# Designing a minibinder for adenylyl-sulfate kinase

Target, adenylyl-sulfate kinase: MVIWLIGMSGAGKTCIGKALYKKIKKKHINSVFIDGDDIRNIMNQDLGYTTEDRKKNADRICRLCKWLESQGIIVICSILSIFHESQEWNRKNYSHYFEVFIDVPFEILKTRDNKNIYSMALQGEIKNVVGVDIKFKPPQEPDLVIKNDQELETFEQLANEIIKNIKGL

Starting binder: NNEEELEEDREMLKGMEPFDPYILVGLLAKAMSREEMEEFYERYKPVMGEDLRKAFLEFFSGDGEEFLR

Folding the sequences together gives this model.
């Protein structure tokens, strides 16, 4: 089983993913959490944030998730993916794929702006920000959509909603 | 048949080659018990590359928690 949590920066994908992983780990010891930015950091920033580099990073994460699944490991992956081709590949190639879209309007994301990513991009201080100079492409066929725009639910409550919708967890 | 199994094992490990061996061992250590790690190593040792074998041996000889703590 591979669970992808797709969302823009500030959507809460990493926090929700960590909460989900903590809950899954209690019942399924053979599980791991992967974050797309952590993979870049561990690989010594060998890939940047251009569309080309984002695609290369998504493709290697797709393969890593398949390899881990083939070992009987449950994978929880938080990733900003704008590539429908990668999402389709996952659906065809994983034994059990569950895709969560964490949907937050851009206006709300700008207000959250936890790392000043959107403000710096809008001021021209940085480039290659999805939602500013790179178009965000939402998933076409998510298995679940989580609206994290009102902050009325904790990350734990949102993780519980995800678990409730995954058959066989 | 053994030849088909060896090729499958080789192809599975080939998917790991783009990643740093210590990262891979660390991810496995978060997902597996030490006993499961040892079973994995013994299973794939015949087709395992030198760098990955070294990373496993270092994990087994050291404190495995240091890989991803």
């Amino acid at each position: 089983m591979v669970i992808w949590l797709i969302g823009m920066s500030g959507a809460g994908k990493t926090c929700i993913g960590k909460a989900l992983y903590k809950k899954i780990k209690k019942k399924h010891i053979n599980s791991v959490f992967i974050d797309g930015d952590d993979i870049r950091n561990i690989m010594n920033q060998d890939l940047g944030y251009t569309t080309e580099d984002r695609k290369k990073n998504a493709d290697r994460i797709c393969r890593l998730c398949k390899w881990l699944e083939s070992q009987g490991i449950i994978v929880i992956c938080s990733i900003l993916s704008i590539f429908h081709e990668s999402q389709e590949w996952n659906r065809k190639n994983y034994s059990h794929y569950f895709e969560v879209f964490i949907d937050v309007p851009f206006e709300i994301l700008k207000t959250r702006d936890n790392k000043n990513i959107y403000s710096m991009a809008l001021q021209g201080e940085i480039k290659n920000v999805v939602g500013v100079d790179i178009k965000f492409k939402p998933p076409q066929e998510p298995d679940l959509v989580i609206k994290n725009d009102q902050e009325l639910e904790t990350f734990e409550q949102l993780a519980n909603e995800i678990i409730k919708n995954i058959k066989g967890l | 048949n053994n030849e088909e199994e060896l090729e499958e094992d080789r192809e599975m490990l080939k998917g790991m080659e783009p990643f740093d061996p210590y990262i891979l061992v660390g991810l496995l250590a978060k997902a597996m018990s030490r006993e499961e790690m040892e079973e994995f190593y013994e299973r794939y040792k015949p087709v395992m590359g030198e760098d990955l074998r070294k990373a496993f041996l270092e994990f087994f000889s050291g404190d495995g928690e240091e890989f991803l703590r």

None of these binders has been made or tested; all structures and outcomes are computed predictions.

## Step 1: Positions 12 and 27

Problem: The template, meaning the best design so far, is initially the starting binder. Its Met12 touches target Trp67 and Gln71, with a backbone hydrogen bond to Trp67, and its Leu27 rests on target Leu64. What happens on swapping methionine 12 to glutamine and leucine 27 to proline?

Solution: The variant ranks far lower, with no reliable predicted binding mode. Proline probably disrupts helix 2, and glutamine makes a helix 1 contact more polar, but their effects cannot be separated.

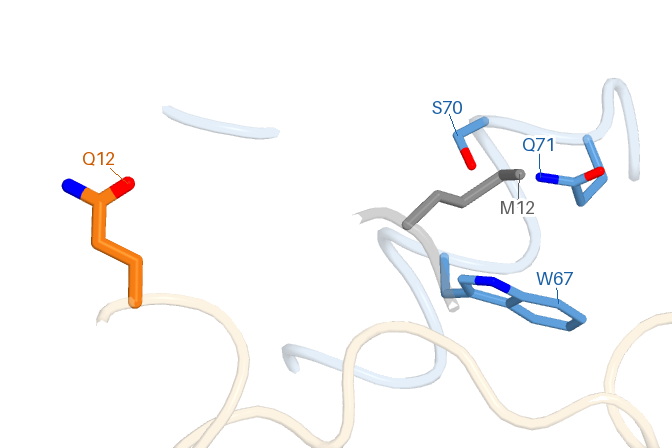
Methionine 12 to glutamine near target Trp67, Ser70 and Gln71, with the old side chain gray, the new one orange and target residues blue. Throughout, dashed lines are the polar contacts of just the one model drawn; some don't hold up in repeat predictions, and the text doesn't count them.

## Step 2: Position 16

Problem: In the binder's helix 1, Met16 lies against target Trp67. How does swapping methionine 16 to glycine fare?

Solution: It ranks far lower than the template, and the binder cannot be placed with confidence. Glycine leaves no side chain to cover the tryptophan ring and tends to loosen helices; both may contribute.

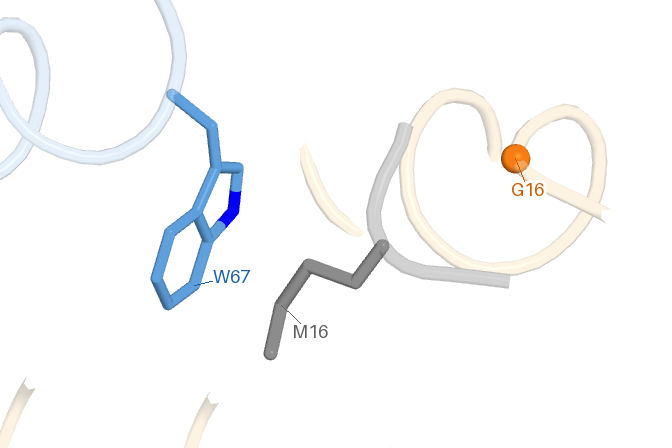
Methionine 16 to glycine beside target Trp67.

## Step 3: Position 23

Problem: Binder Ile23, in helix 2, contacts target Ile42 and Met43. What follows from swapping isoleucine 23 to phenylalanine?

Solution: This design ranks higher and becomes the template. Phe23 touches target Ile39, Ile42 and Leu64, while binder Leu27 gains contact with target Leu68. The larger ring seems to fill this hydrophobic patch more fully.

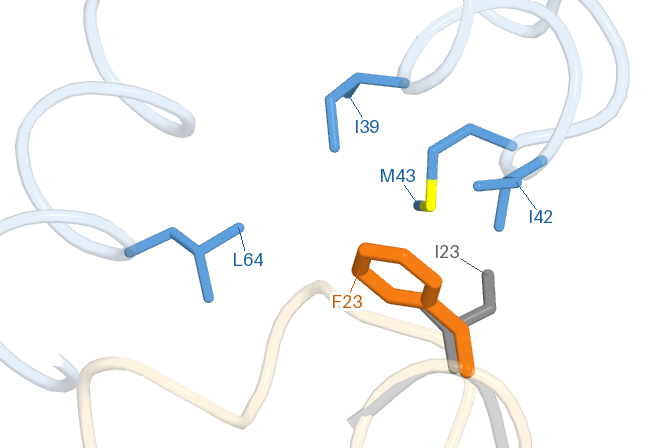
Isoleucine 23 to phenylalanine among target Ile39, Ile42, Met43 and Leu64.

## Step 4: Position 31

Problem: Binder Ala31, in helix 2, nestles against the target's loop residues Asn30 and Ile73, and its backbone hydrogen-bonds to Asn30. Where does alanine 31 to serine rank?

Solution: It ranks lower, so alanine stays. Serine keeps the backbone bond and the Ile73 contact but no longer packs against Asn30. Its hydroxyl may be unwelcome in a tight, partly nonpolar spot.

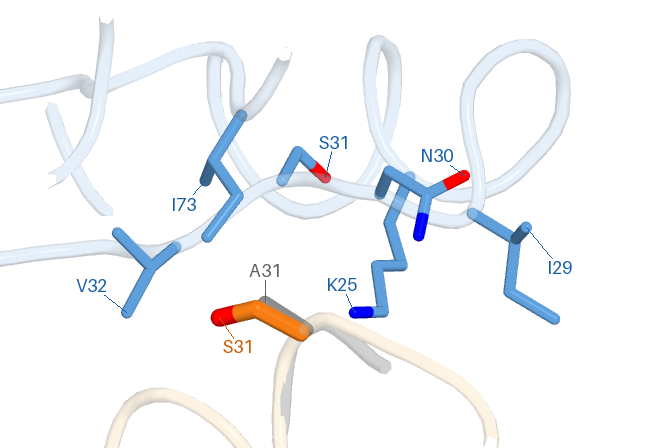
Alanine 31 to serine near target Asn30, Val32 and Ile73.

## Step 5: Position 19

Problem: From the loop between the binder's first two helices, Phe19 reaches target Ile39, Arg60 and Leu64. What does swapping phenylalanine 19 to glutamine do?

Solution: The design ranks far lower, and no convincing complex emerges. A polar amide is probably a poor substitute for a ring lying against hydrophobic side chains and the hydrocarbon stem of an arginine.

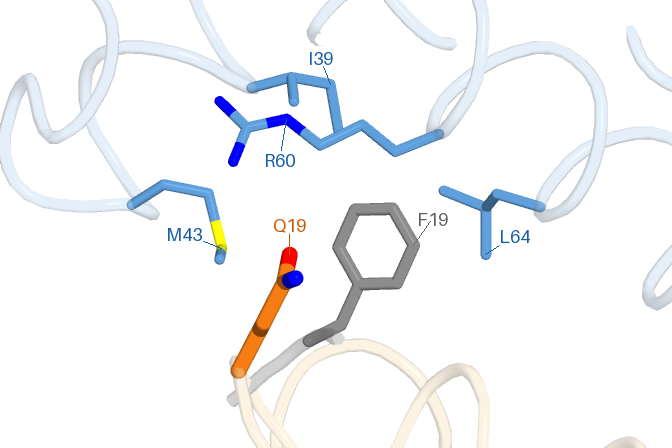
Phenylalanine 19 to glutamine with target Ile39, Met43, Arg60 and Leu64.

## Step 6: Positions 27 and 31

Problem: Binder Leu27 now touches target Val32, Leu64 and Leu68, and one turn along, Ala31 meets target Asn30 and Ile73. What if the swaps are leucine 27 to phenylalanine and alanine 31 to histidine?

Solution: Together they rank far lower and leave the binder's position uncertain. Two larger side chains on one helix face may crowd the target, though either alone could be responsible.

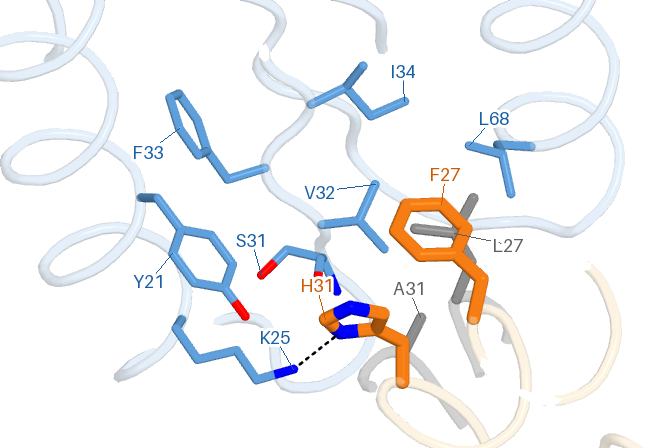
Alanine 31 to histidine and leucine 27 to phenylalanine near target Lys25, Val32, Ile34 and Leu68.

## Step 7: Position 31

Problem: The template's Ala31 presents just a methyl group to target Asn30 and Ile73. How does alanine 31 to valine compare?

Solution: Valine ranks far lower. It still touches Ile73, but the backbone bond to Asn30 disappears. Binder Leu27 also loses target Leu64, and binder Lys30 loses its backbone hydrogen bond to target Lys25. The branched side chain appears to push helix 2 out of place, suggesting that size matters here even for a nonpolar residue.

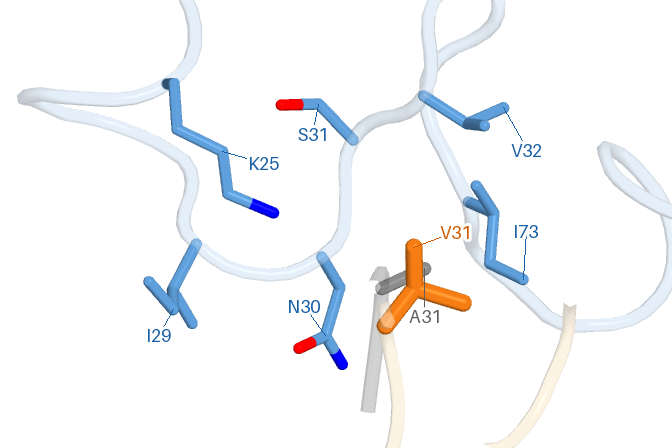
Alanine 31 to valine near target Lys25, Asn30 and Ile73.

## Step 8: Position 28

Problem: Binder Leu28 leans on target Trp67 from helix 2. What is the effect of swapping leucine 28 to phenylalanine?

Solution: The swap ranks lower and is dropped. Phe28 still meets Trp67, and binder Met32 gains contact with target Ile73, so the contacts do not explain the decline.

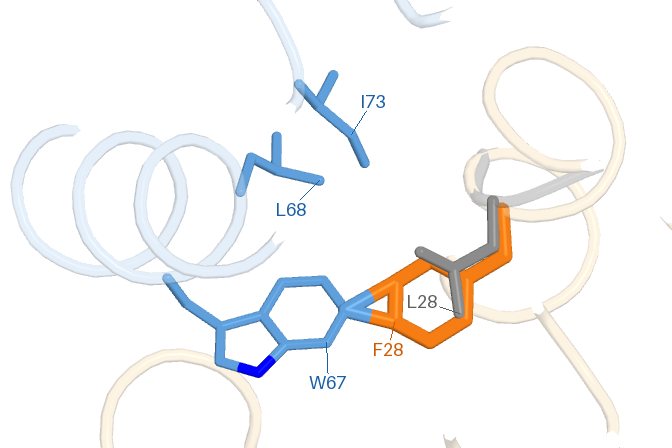
Leucine 28 to phenylalanine beside target Trp67, Leu68 and Ile73.

## Step 9: Position 13

Problem: Binder Leu13, in helix 1, only grazes target Trp67. Where does leucine 13 to glutamate land?

Solution: It ranks far lower, without a dependable docking arrangement. So light a contact hardly accounts for this. Leucine may support the binder's own core, or a charge may be costly beside the nonpolar interface.

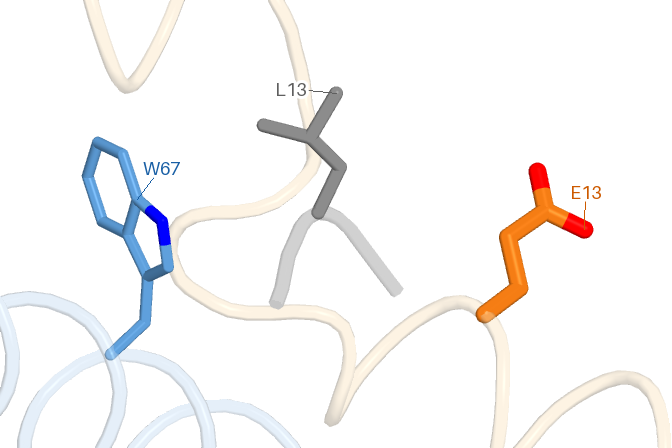
Leucine 13 to glutamate next to target Trp67.

## Step 10: Position 31

Problem: Binder Ala31 still sits against target Asn30 and Ile73. What comes of swapping alanine 31 to aspartate?

Solution: Aspartate ranks far lower, and the predicted complex is unreliable. It adds both bulk and a charge that would probably have to shed water to fit against the target.

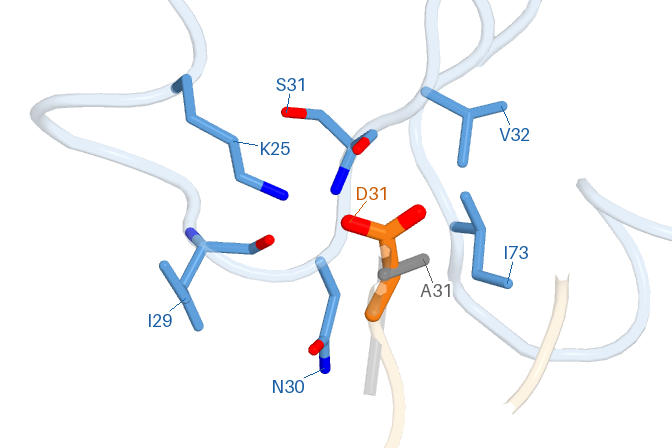
Alanine 31 to aspartate with target Lys25, Asn30 and Ile73.

## Step 11: Position 31

Problem: At the same contact with target Asn30 and Ile73, how does the binder respond to alanine 31 to leucine?

Solution: This variant also ranks far lower and has no well-defined placement. Leucine would suit Ile73 chemically, so lack of room is the likelier cause. Every replacement tried here is larger than alanine, and the smallest, serine, costs least.

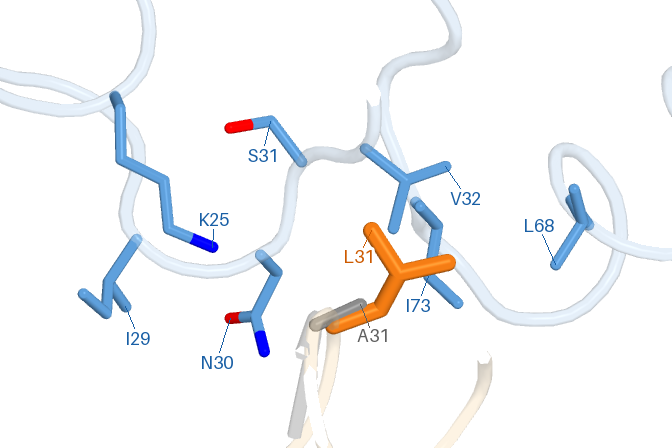
Alanine 31 to leucine among target Asn30, Val32, Leu68 and Ile73.

## Step 12: Positions 13 and 19

Problem: Binder Leu13 brushes target Trp67, while binder Phe19 covers target Ile39, Arg60 and Leu64. What results from pairing leucine 13 to phenylalanine with phenylalanine 19 to valine?

Solution: The pair ranks far lower. Phe13 settles against Trp67, but Val19 makes only faint contact with target Met43. Elsewhere, binder Asp20 picks up target Ile42, and binder Leu27 picks up target Ile34. Losing the ring at position 19 is a plausible cause, consistent with step 5, although neither swap is tested alone.

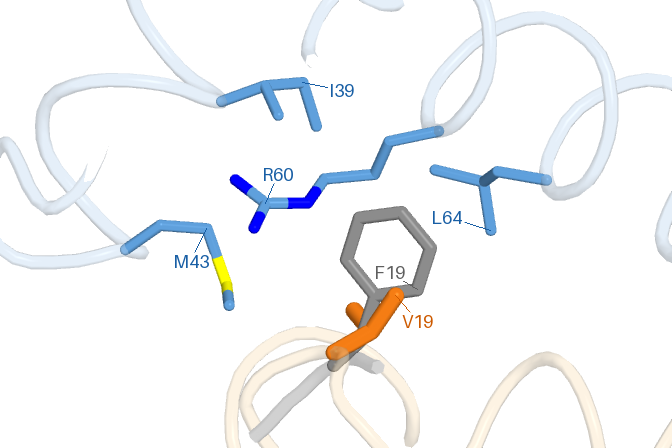
Phenylalanine 19 to valine near target Ile39, Met43, Arg60 and Leu64.

## Step 13: Position 9

Problem: Binder Asp9, in helix 1, has no lasting contact with the target. What does swapping aspartate 9 to methionine bring?

Solution: The design ranks far higher, and Met9 joins Phe23 in the template. The methionine reaches target Trp67, probably extending the nonpolar cover over its ring while removing a nearby charge.

Other contacts shift too. Binder Met16 gains target Met43, binder Pro18 gains target Arg60, and binder Asp20 forms a backbone-to-backbone hydrogen bond with target Ile42. Meanwhile, binder Phe19 leaves target Arg60 and Leu64, and Phe23 leaves target Ile39.

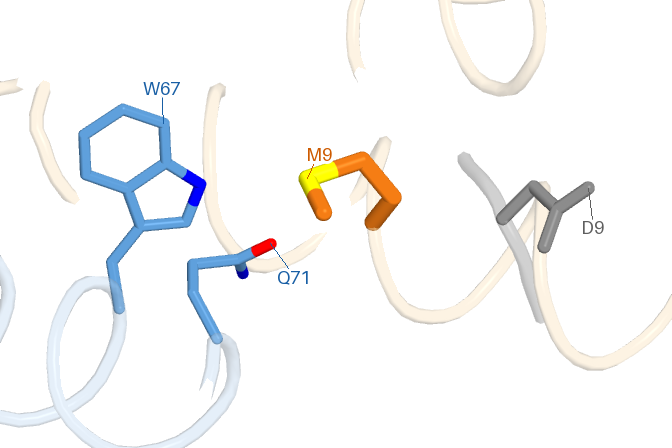
Aspartate 9 to methionine beside target Trp67 and Gln71.

## Step 14: Position 32

Problem: Binder Met32, in the loop after helix 2, lies against target Gln71 and Ile73. How does methionine 32 to lysine fare?

Solution: Lysine ranks lower, so the template keeps methionine. Lys32 trades that packing for a hydrogen bond to the backbone of Gln71, which apparently does not repay the lost nonpolar contact. Binder Phe19 now touches target Met43, Arg60 and Leu64, while the contacts just gained by binder Met16, Pro18 and Asp20 vanish.

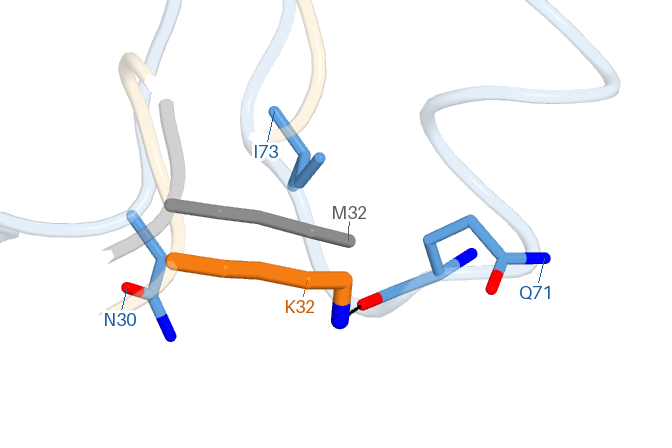
Methionine 32 to lysine with target Asn30, Gln71 and Ile73.

## Step 15: Positions 16 and 32

Problem: In the template, Met16 spans target Met43, Arg63, Leu64 and Trp67, and Met32 touches target Gln71 and Ile73. What happens when methionine 16 to glutamine accompanies methionine 32 to lysine?

Solution: The combination ranks far lower, with no trustworthy binding geometry. The lysine swap alone costs less, which points to additional harm from Gln16. Glutamine is close to methionine in size, so this result and step 2 suggest that position 16 needs nonpolar bulk.

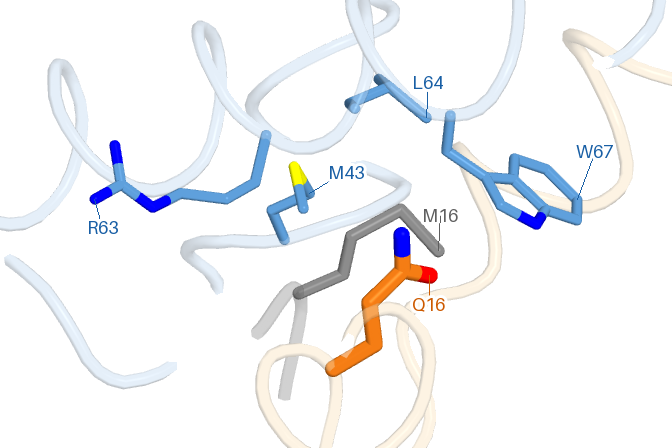
Methionine 16 to glutamine among target Met43, Arg63, Leu64 and Trp67.

## Step 16: Positions 40 and 69

Problem: Binder Phe40, in helix 3, rests on target Trp67 and Gln71, while the binder's C-terminal Arg69 makes no consistent target contact. Where do phenylalanine 40 to tyrosine and arginine 69 to asparagine place the design?

Solution: It ranks higher, and both swaps enter the template. Tyr40 preserves the ring's contacts and adds a hydrogen bond to Trp67. Binder Met12 gains target Lys66, and binder Phe19 gains target Met43 and Arg60, while the contacts that binder Met16, Pro18 and Asp20 acquired in step 13 are lost. Asn69 does not engage the target, which makes tyrosine the likelier contributor, but no variant separates the two.

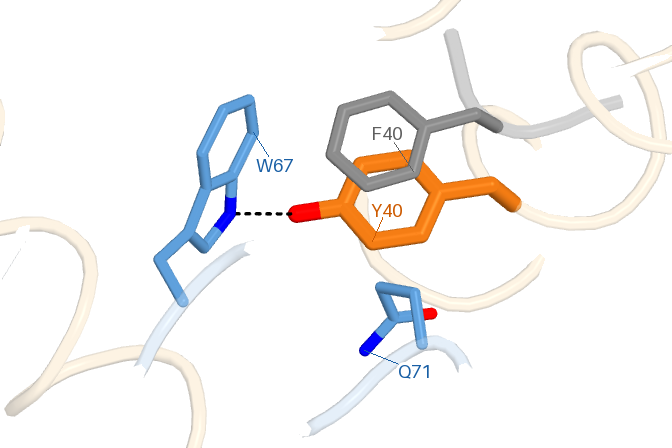
Phenylalanine 40 to tyrosine beside target Trp67 and Gln71.

## The resulting design

The best design is the template after step 16, which ranks far higher than the start and has a confidently predicted interface. It carries aspartate 9 to methionine, isoleucine 23 to phenylalanine, phenylalanine 40 to tyrosine and arginine 69 to asparagine.

Final binder: NNEEELEEMREMLKGMEPFDPYFLVGLLAKAMSREEMEEYYERYKPVMGEDLRKAFLEFFSGDGEEFLN

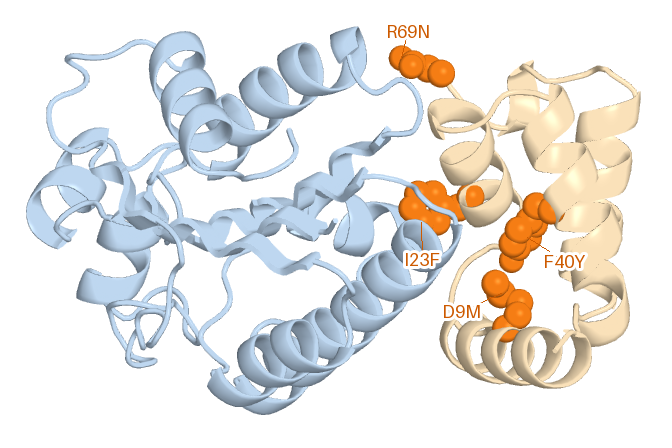
The whole final complex, with the target pale blue, the binder pale orange and the side chains that differ from the start as orange spheres.

## What this target wants from a binder

The predictions favor a nonpolar enclosure around target Trp67, built from binder Met9, Met12, Leu13, Met16, Leu24 and Leu28, with Tyr40 supplying a ring and a hydrogen bond. Beside it, they favor aromatic rings at binder positions 19 and 23, which together cover target Ile39, Ile42, Met43, Arg60 and Leu64, while binder Leu27 meets target Leu64 and Leu68.

Near the target's loops, a close fit is preferred. Alanine ranks highest at binder position 31, probably because it lets the helix 2 backbone hydrogen-bond to target Lys25 and Asn30. Binder Glu36 also bonds to Asn30, and binder Met32 offers a nonpolar side chain to target Gln71 and Ile73.

The predictions disfavor larger residues at binder position 31, polar or charged replacements at 13, 16, 19 and 32, glycine at 16 and phenylalanine at 28. Proline within helix 2 is probably best avoided as well.